# Fitting a helical minibinder to a DUF1877 family protein

How do you cover a greasy patch when much of its rim is acidic? That was the problem posed by this site on our target, a DUF1877 family protein from Rhodocyclaceae. Nonpolar side chains lay beside carboxylates and exposed backbone groups, which need new partners when a binder displaces their water.

The target sequence: MEFMTCIVSADEDEYSDLAASASPLHEWSGIESPGLDTARLAALHSLLTGDPLHVAMDYCEPVCVVEGDNETLILRIDTSLADALVELDEEALETVAAELAATEAFEGNENGEEGVFELLTALAELAQLAESQGQLLFVWIRIVQD

Our starting binder, 81 residues long: SDERYRRLFRFLMRAYFRFRKIRKAGEKADPEETKRVLEILDALEDDDIFDEIAREHPAFYYDAEFLHRKLRKMLEEELAR

Modelled complex:
């Protein structure tokens, strides 16, 4: 069993189409985000907004599911996290990446602090793109059989 | 086989979206069904499947636990209203 995850910029009314897609990055702007589970998203959210971790976990909302041989789940990322990502400059990216890599949620992260920095940079760029287009950020999660 | 883990995730998704749909429609869920699903969640917490998932598939564990938490909160709110 394999988990495929990406973060996608889209309009609110597109999340059903996202859930139906097997290859969202062919149609929507987004990034591959292997290993970016809900615990890691919540840790990032908590670091950027100052919300306690348990509050940060509640912000992400499951909005759509498509069942079949492979299940697809769509989570809506709260605008408070998206807005915080837009504000990150390069110095902040380095600082947040170091702090994020040290969290329990990133324990065992294969690519270390540099991998976290690359992910965070790509995510911040995607958030800036979404803001410029009046869009939201979504998590696309697909469960596939090996 | 990962089929136990896939069945767990599918159960959590189906239950969550079923109750979400009822709430979005402004309706009240059947209290007996709501209690029955809460009992299943309690049984899953006692099962060693979550310990197995946390060990073998940590990312899956966190996403399954996220859905479990969201579902439990929604069911408890449903019984309270």
């Amino acid at each position: 069993m394999e988990f495929m995850t990406c973060i996608v910029s889209a309009d609110e009314d597109e999340y059903s189409d996202l859930a139906a897609s097997a290859s969202p990055l062919h149609e929507w702007s987004g990034i591959e985000s292997p290993g970016l589970d809900t615990a890691r998203l919540a840790a990032l959210h908590s670091l950027l907004t100052g919300d306690p971790l348990h509050v940060a976990m509640d912000y992400c909302e499951p909005v759509c599911v498509v069942e079949g041989d492979n299940e697809t789940l769509i989570l809506r990322i709260d605008t408070s996290l998206a807005d915080a990502l837009v504000e990150l400059d390069e110095e902040a990216l380095e600082t947040v990446a170091a702090e994020l890599a040290a969290t329990e949620a990133f324990e065992g992260n294969e690519n270390g602090e540099e991998g976290v920095f690359e992910l965070l940079t790509a995510l911040a760029e995607l958030a800036q793109l979404a803001e410029s287009q009046g869009q939201l950020l979504f998590v696309w999660i697909r469960i596939v059989q090996d | 086989s990962d089929e136990r883990y896939r069945r767990l995730f599918r159960f959590l998704m189906r239950a969550y979206f079923r109750f979400r749909k009822i709430r979005k429609a402004g309706e009240k869920a059947d209290p007996e069904e709501t209690k029955r699903v809460l009992e299943i969640l309690d049984a899953l917490e006692d099962d060693d499947i979550f310990d197995e998932i946390a060990r073998e598939h940590p990312a899956f564990y966190y996403d399954a636990e996220f859905l479990h938490r969201k579902l439990r909160k929604m069911l408890e709110e449903e019984l309270a209203r």

Its first and fourth helices faced the site. Every structure and every effect on binding here came from computation, and none was measured.

## Design 1: Tyr5→Phe + Phe17→Trp + Ala59→Leu

Let's begin in helix 1, where the binder's Tyr5 rested on target Met1, and its Phe17 covered target Pro62 through Val65, plus Leu73. In helix 4, Ala59 grazed target Phe3 and Asp37.

With these replacements in place, the binder was predicted to bind far worse. Leu59 reached target Gly35 and Asp37, but Phe5 nearly let go of target Met1, and Trp17 lost target Pro62 and Leu73. Perhaps the indole fitted poorly, though any of the three could have been responsible.

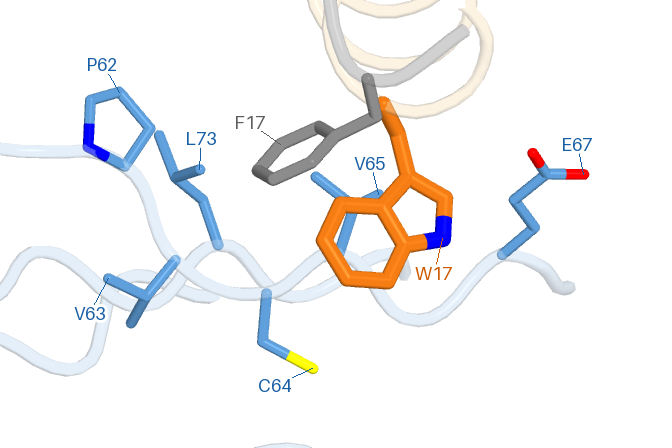
Phe17→Trp beside target Pro62 through Val65 and Leu73, with the old side chain gray, the new one orange and target residues blue. These views use one predicted model apiece and draw its polar contacts as dashes; some don't hold up in repeat predictions, and the text doesn't count them.

## Design 2: Arg6→Lys + Tyr16→Ser

Also in helix 1, Arg6 hydrogen-bonded to the backbone of target Asp69 and touched Gln145, while the binder's Tyr16 lay against target Pro62.

The binder bearing this pair was expected to stick far less well than the running best. It could not be placed reliably on the target, so we had no contacts to explain why.

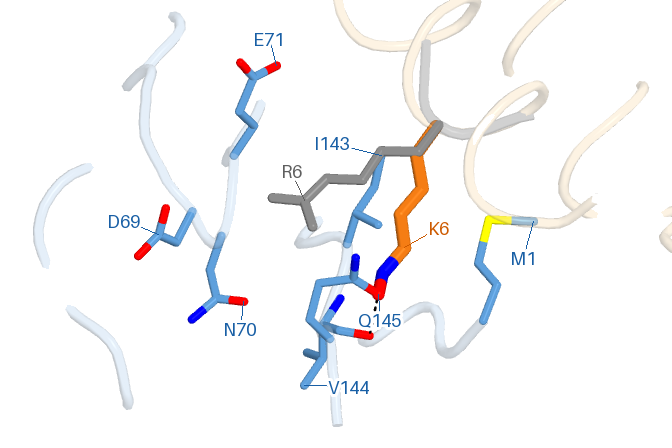
Arg6→Lys, with target Asp69, Glu71 and Gln145.

## Design 3: Tyr5→Leu + His57→Tyr

Both of these binder residues sat by target Met1: Tyr5 leaned on it, and His57 brushed it from a loop.

This variant gained predicted affinity and became the running best. Leu5 still touched target Met1, and Tyr57 found no lasting partner, so the contacts left the gain unexplained.

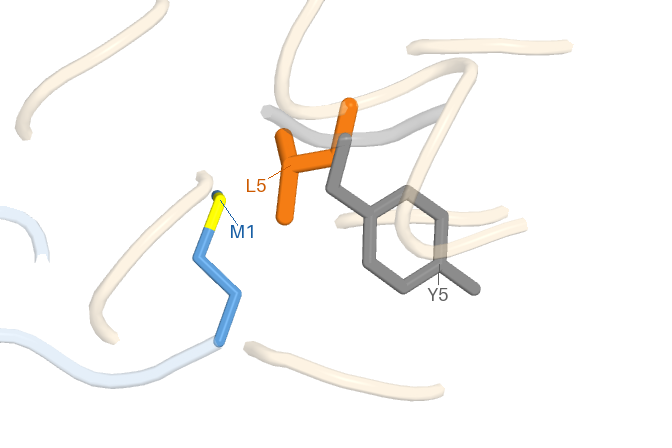
Tyr5→Leu beside target Met1.

## Design 4: Ala59→His + Phe60→Met

Over in helix 4, Ala59 scarcely reached target Phe3 and Asp37, while Phe60 lay across the target's first three residues.

These replacements brought a computed gain in affinity, and both were carried forward. Met60 kept the same neighbours, while His59 hydrogen-bonded to target Asp37 and the backbone of Gly35. Supplying partners to that polar rim probably helped, although histidine was never tried alone.

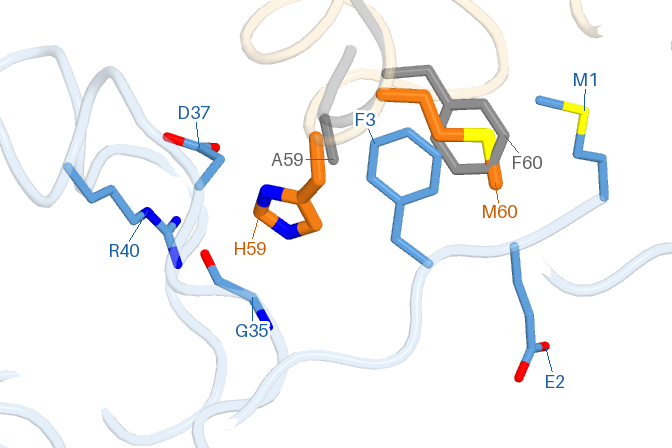
Ala59→His + Phe60→Met near target Met1, Phe3, Gly35 and Asp37.

## Design 5: Lys70→Asn + Lys73→Ser

Further along helix 4, Lys70 donated hydrogen bonds to the target backbone at Asp58 and Cys60, and Lys73 formed a salt bridge with target Asp58.

With both lysines replaced, modelled binding was much weaker. Asn70 only skimmed target Pro62, Ser73 held nothing steadily, and the binder's Met13 lost target Leu73. Short, neutral side chains apparently lacked the reach and charge for these oxygens.

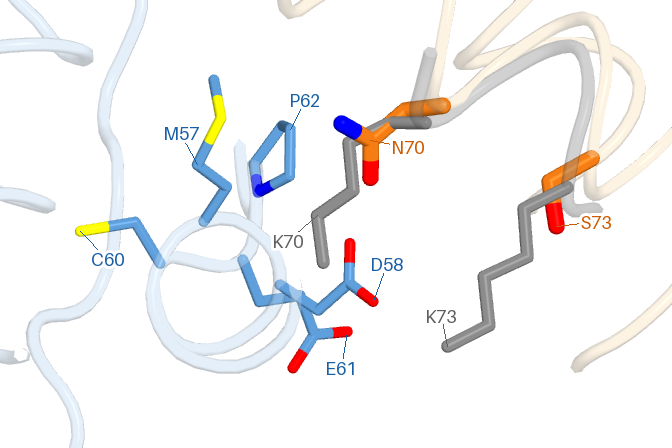
Lys70→Asn + Lys73→Ser near target Asp58, Cys60 and Pro62.

## Design 6: Arg14→Ile + Tyr62→Leu + Lys73→Gly

The binder's Arg14, in helix 1, paired with target Glu67, as its Lys73 did with target Asp58. Tyr62, in helix 4, touched target Asp37 and Ala39 and bonded through its own backbone to target Thr38.

The binder carrying all three was predicted to hold far more weakly than the running best. Leu62 preserved its contacts, but both salt bridges vanished, and binder Arg10 took up target Glu67. Lost charge was a likely cause, and glycine may also have loosened the helix.

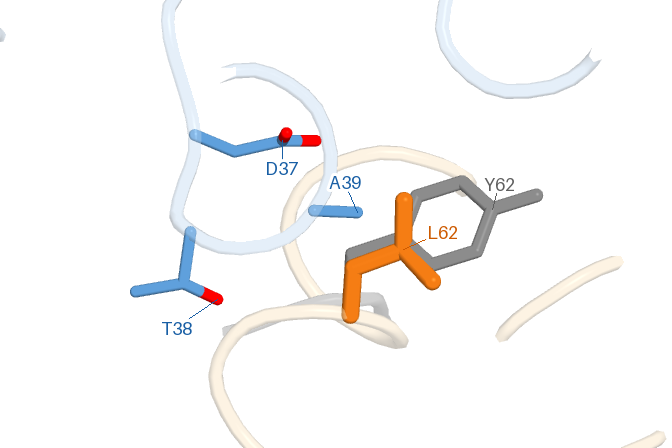
Tyr62→Leu beside target Asp37, Thr38 and Ala39.

## Design 7: Arg14→Lys + Phe17→Val + Tyr62→Glu

Recall that binder Arg14 met target Glu67, Phe17 covered the target's nonpolar patch, and Tyr62 sat against target Asp37 through Ala39.

This variant roughly kept its predicted affinity, and the running best stood. Lys14 and Glu62 retained their partners, Val17 touched only target Cys64, and binder Tyr16 gained a hydrogen bond to target Glu61. Gains and losses may have cancelled.

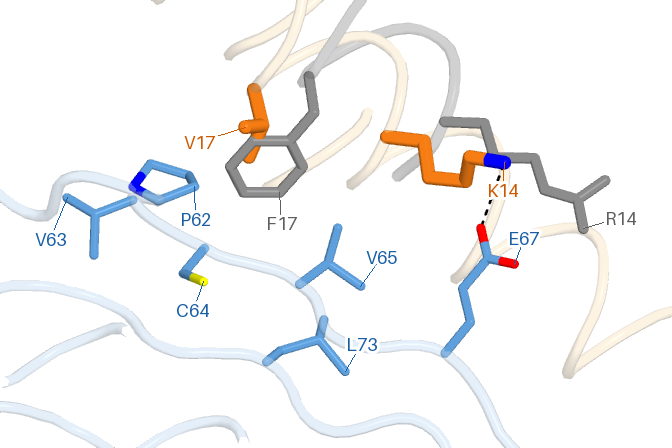
Arg14→Lys + Phe17→Val near target Cys64, Val65 and Glu67.

## Design 8: Phe17→Val

What about valine alone, in place of the ring that spanned target Pro62 through Val65 and Leu73?

As a result, computed affinity fell. Val17 reached just target Cys64 and Val65. Binder Tyr16 again bonded to target Glu61, seemingly without making up for the lost coverage. That suggested the other replacements in design 7 had compensated.

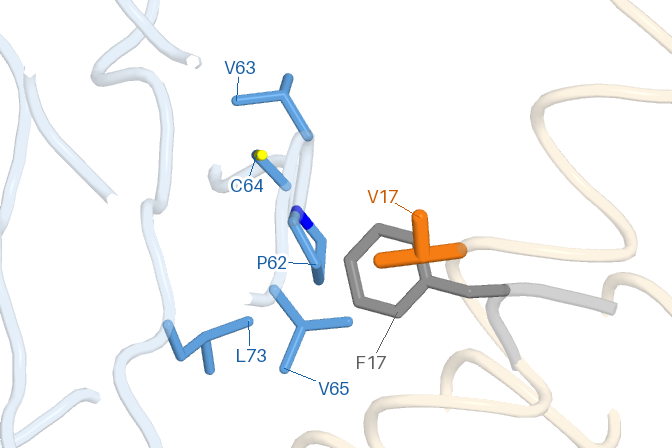
Phe17→Val beside target Pro62 through Val65 and Leu73.

## Design 9: Phe9→Val + Phe66→Tyr + Lys70→Gln

In helix 1, Phe9 contacted target Phe3 and Ile143. In helix 4, Phe66 nestled among target Thr38, Cys60, Pro62 and Leu75, and Lys70 held the target backbone nearby.

With these changes, the prediction was for far poorer binding. Val9 lost target Ile143. Tyr66 kept its neighbours and bonded to the backbone of target Cys60, while Gln70 traded lysine's backbone bonds for a bond to target Asp58. Lost packing and charge may have outweighed the new bonds.

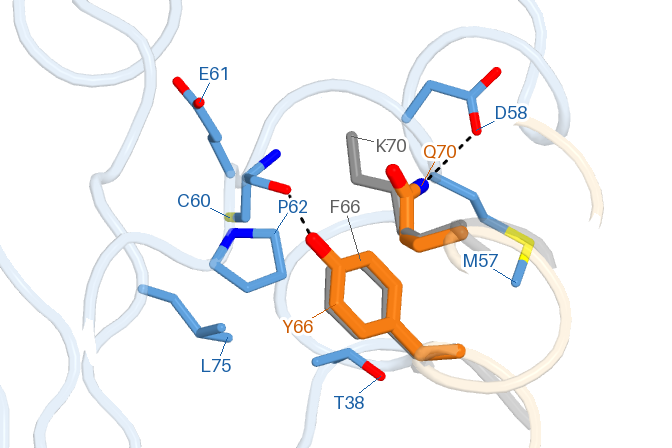
Phe66→Tyr + Lys70→Gln among target Thr38, Asp58, Cys60, Pro62 and Leu75.

## Design 10: Arg6→Leu + Tyr57→Phe

In the running best, Arg6 touched target Met1, bonded to the target backbone at Gly68 and Asp69, and paired with Glu71. Binder Tyr57 only grazed target Met1.

The resulting binder was expected to stick about as well as the running best, and was not kept. Leu6 rested on target Met1 and Gln145, and Phe57 stayed marginal. Arginine's polar contacts thus looked dispensable, which hinted that losing Tyr16 had mattered in design 2.

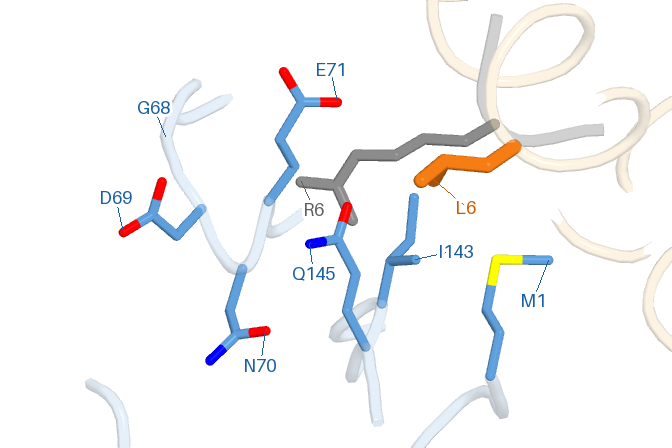
Arg6→Leu near target Met1, Gly68, Asp69, Glu71 and Gln145.

## Design 11: Leu44→Ile

Leu44, in the binder's second helix, had no regular contact with the target.

The variant's modelled affinity was essentially unchanged, so leucine stayed. Isoleucine made no steady contact either, as you might expect away from the interface.

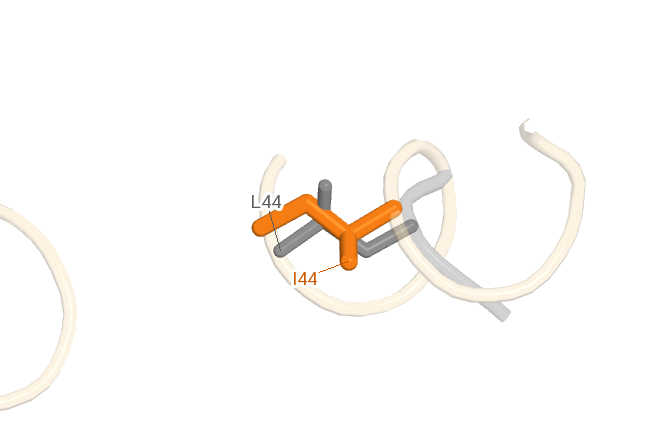
Leu44→Ile, with no target residue near enough to draw.

## Design 12: Tyr62→Gln

We returned to binder Tyr62, lying on target Asp37 and Ala39 with its backbone bonded to Thr38.

Through this single replacement, predicted affinity rose, giving a new running best. Gln62 kept those contacts, and binder Lys70 now also pressed against target Asp58. A flexible polar side chain may have suited this rim better than a ring, though the contacts said little.

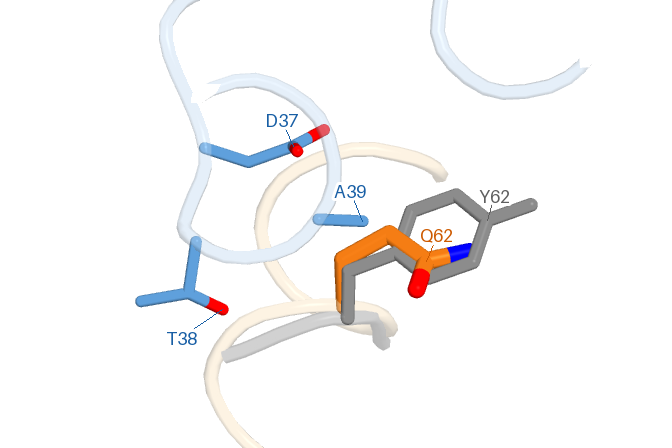
Tyr62→Gln beside target Asp37, Thr38 and Ala39.

## Design 13: Arg14→Lys + Phe17→Val + Ile53→Met

Binder Arg14 still paired with target Glu67, and Phe17 still covered the patch. Ile53, in helix 3, had no stable target partner.

With this trio in place, the binder was predicted to bind better, and all three were retained. Lys14 kept the salt bridge, Val17 touched target Cys64 and Val65, and Met53 remained off the interface. Elsewhere, binder Glu3 bonded to target Gln145, and Arg6 settled against target Glu71 and Ile143. Valine alone had hurt, so its effect presumably depended on its company, perhaps through a shift of helix 1.

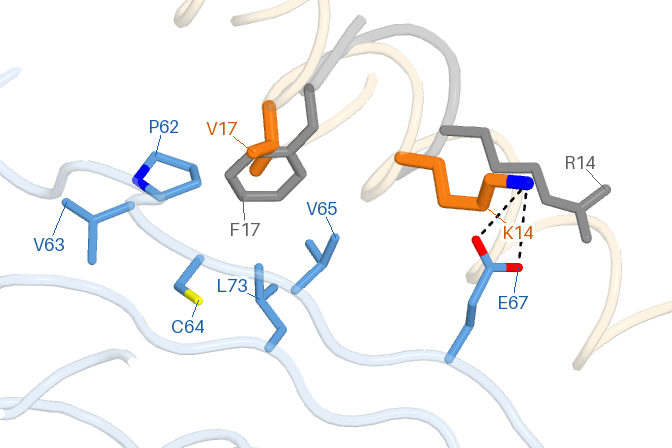
Arg14→Lys + Phe17→Val with target Cys64, Val65, Glu67 and Leu73.

## Design 14: Glu3→Thr + Met13→Tyr

In helix 1, Glu3 now held target Gln145, and Met13 fitted among target Val65, Glu71 and Leu73.

The binder bearing these replacements was computed to stick far worse than the running best. Thr3 lost its partner, Tyr13 lay on target Pro62 and Leu73, and binder Phe66 came off target Leu75. The rigid ring may have crowded the centre, though the lost hydrogen bond could also have counted.

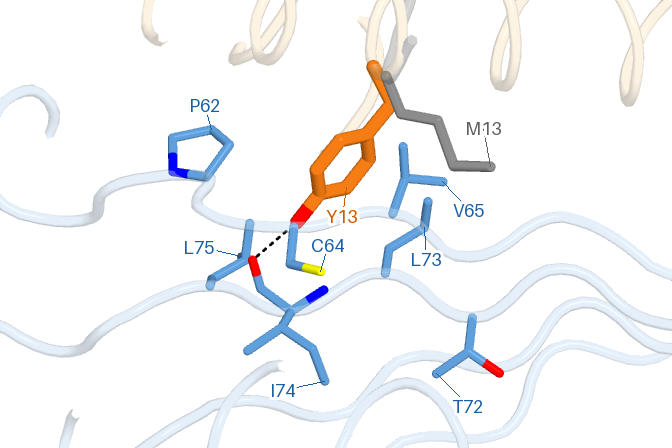
Met13→Tyr among target Pro62, Val65, Leu73 and Leu75.

## Design 15: Leu44→Ile + Gln62→Glu

Binder Leu44 lay away from the site, while Gln62 met target Asp37 through Ala39.

This variant held about the same predicted affinity and was not adopted. Glu62 made the same contacts despite the neighbouring carboxylate, perhaps because its charge could face water.

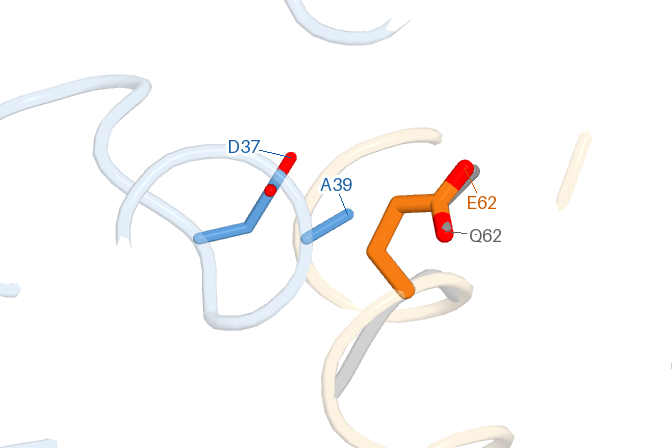
Gln62→Glu beside target Asp37 and Ala39.

## Design 16: Asp47→Ser

Asp47 sat in a binder loop without a persistent target contact.

Computed affinity was neither clearly gained nor lost, and aspartate stayed. Ser47 found no partner either. Binder Arg6 lost a hydrogen bond to target Gln145, apparently at little cost.

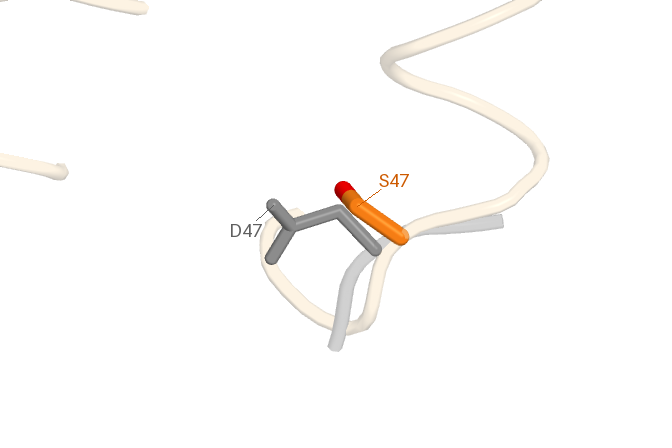
Asp47→Ser, with no target residue within drawing range.

## What the target wanted

The best overall was design 13, predicted to bind far better than the start. It carried Tyr5→Leu + Arg14→Lys + Phe17→Val + Ile53→Met + His57→Tyr + Ala59→His + Phe60→Met + Tyr62→Gln.

Its sequence: SDERLRRLFRFLMKAYVRFRKIRKAGEKADPEETKRVLEILDALEDDDIFDEMAREYPHMYQDAEFLHRKLRKMLEEELAR

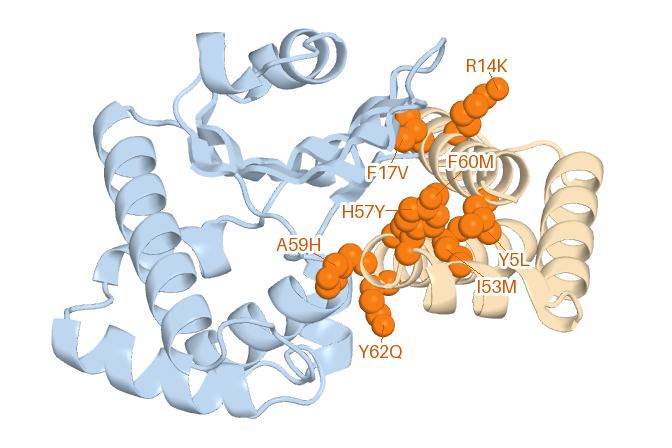
The whole final complex, with the target pale blue, the binder pale orange and side chains that differ from the start as orange spheres.

So what should you take home? The predictions favored a nonpolar centre, with binder Phe9, Met13, Phe66 and Leu67 covering target Phe3, Pro62, Val65, Leu73 and Leu75. Around it, they favored long, positive side chains: Lys14 at target Glu67, and Lys70 and Lys73 near target Asp58. Binder Arg10 and Arg20 also formed salt bridges but were never varied. Beside target Asp37, the preference was for polar residues, namely His59, which arrived with Met60, and glutamine or glutamate at binder position 62.

The predictions went against designs that stripped the helix 4 lysines, shrank binder Phe9 or Tyr16, or put bulkier rings at binder positions 13 or 17, although each warning came from combined replacements. Valine at 17 was favored only in combination, so judge such a replacement together with the residues around it.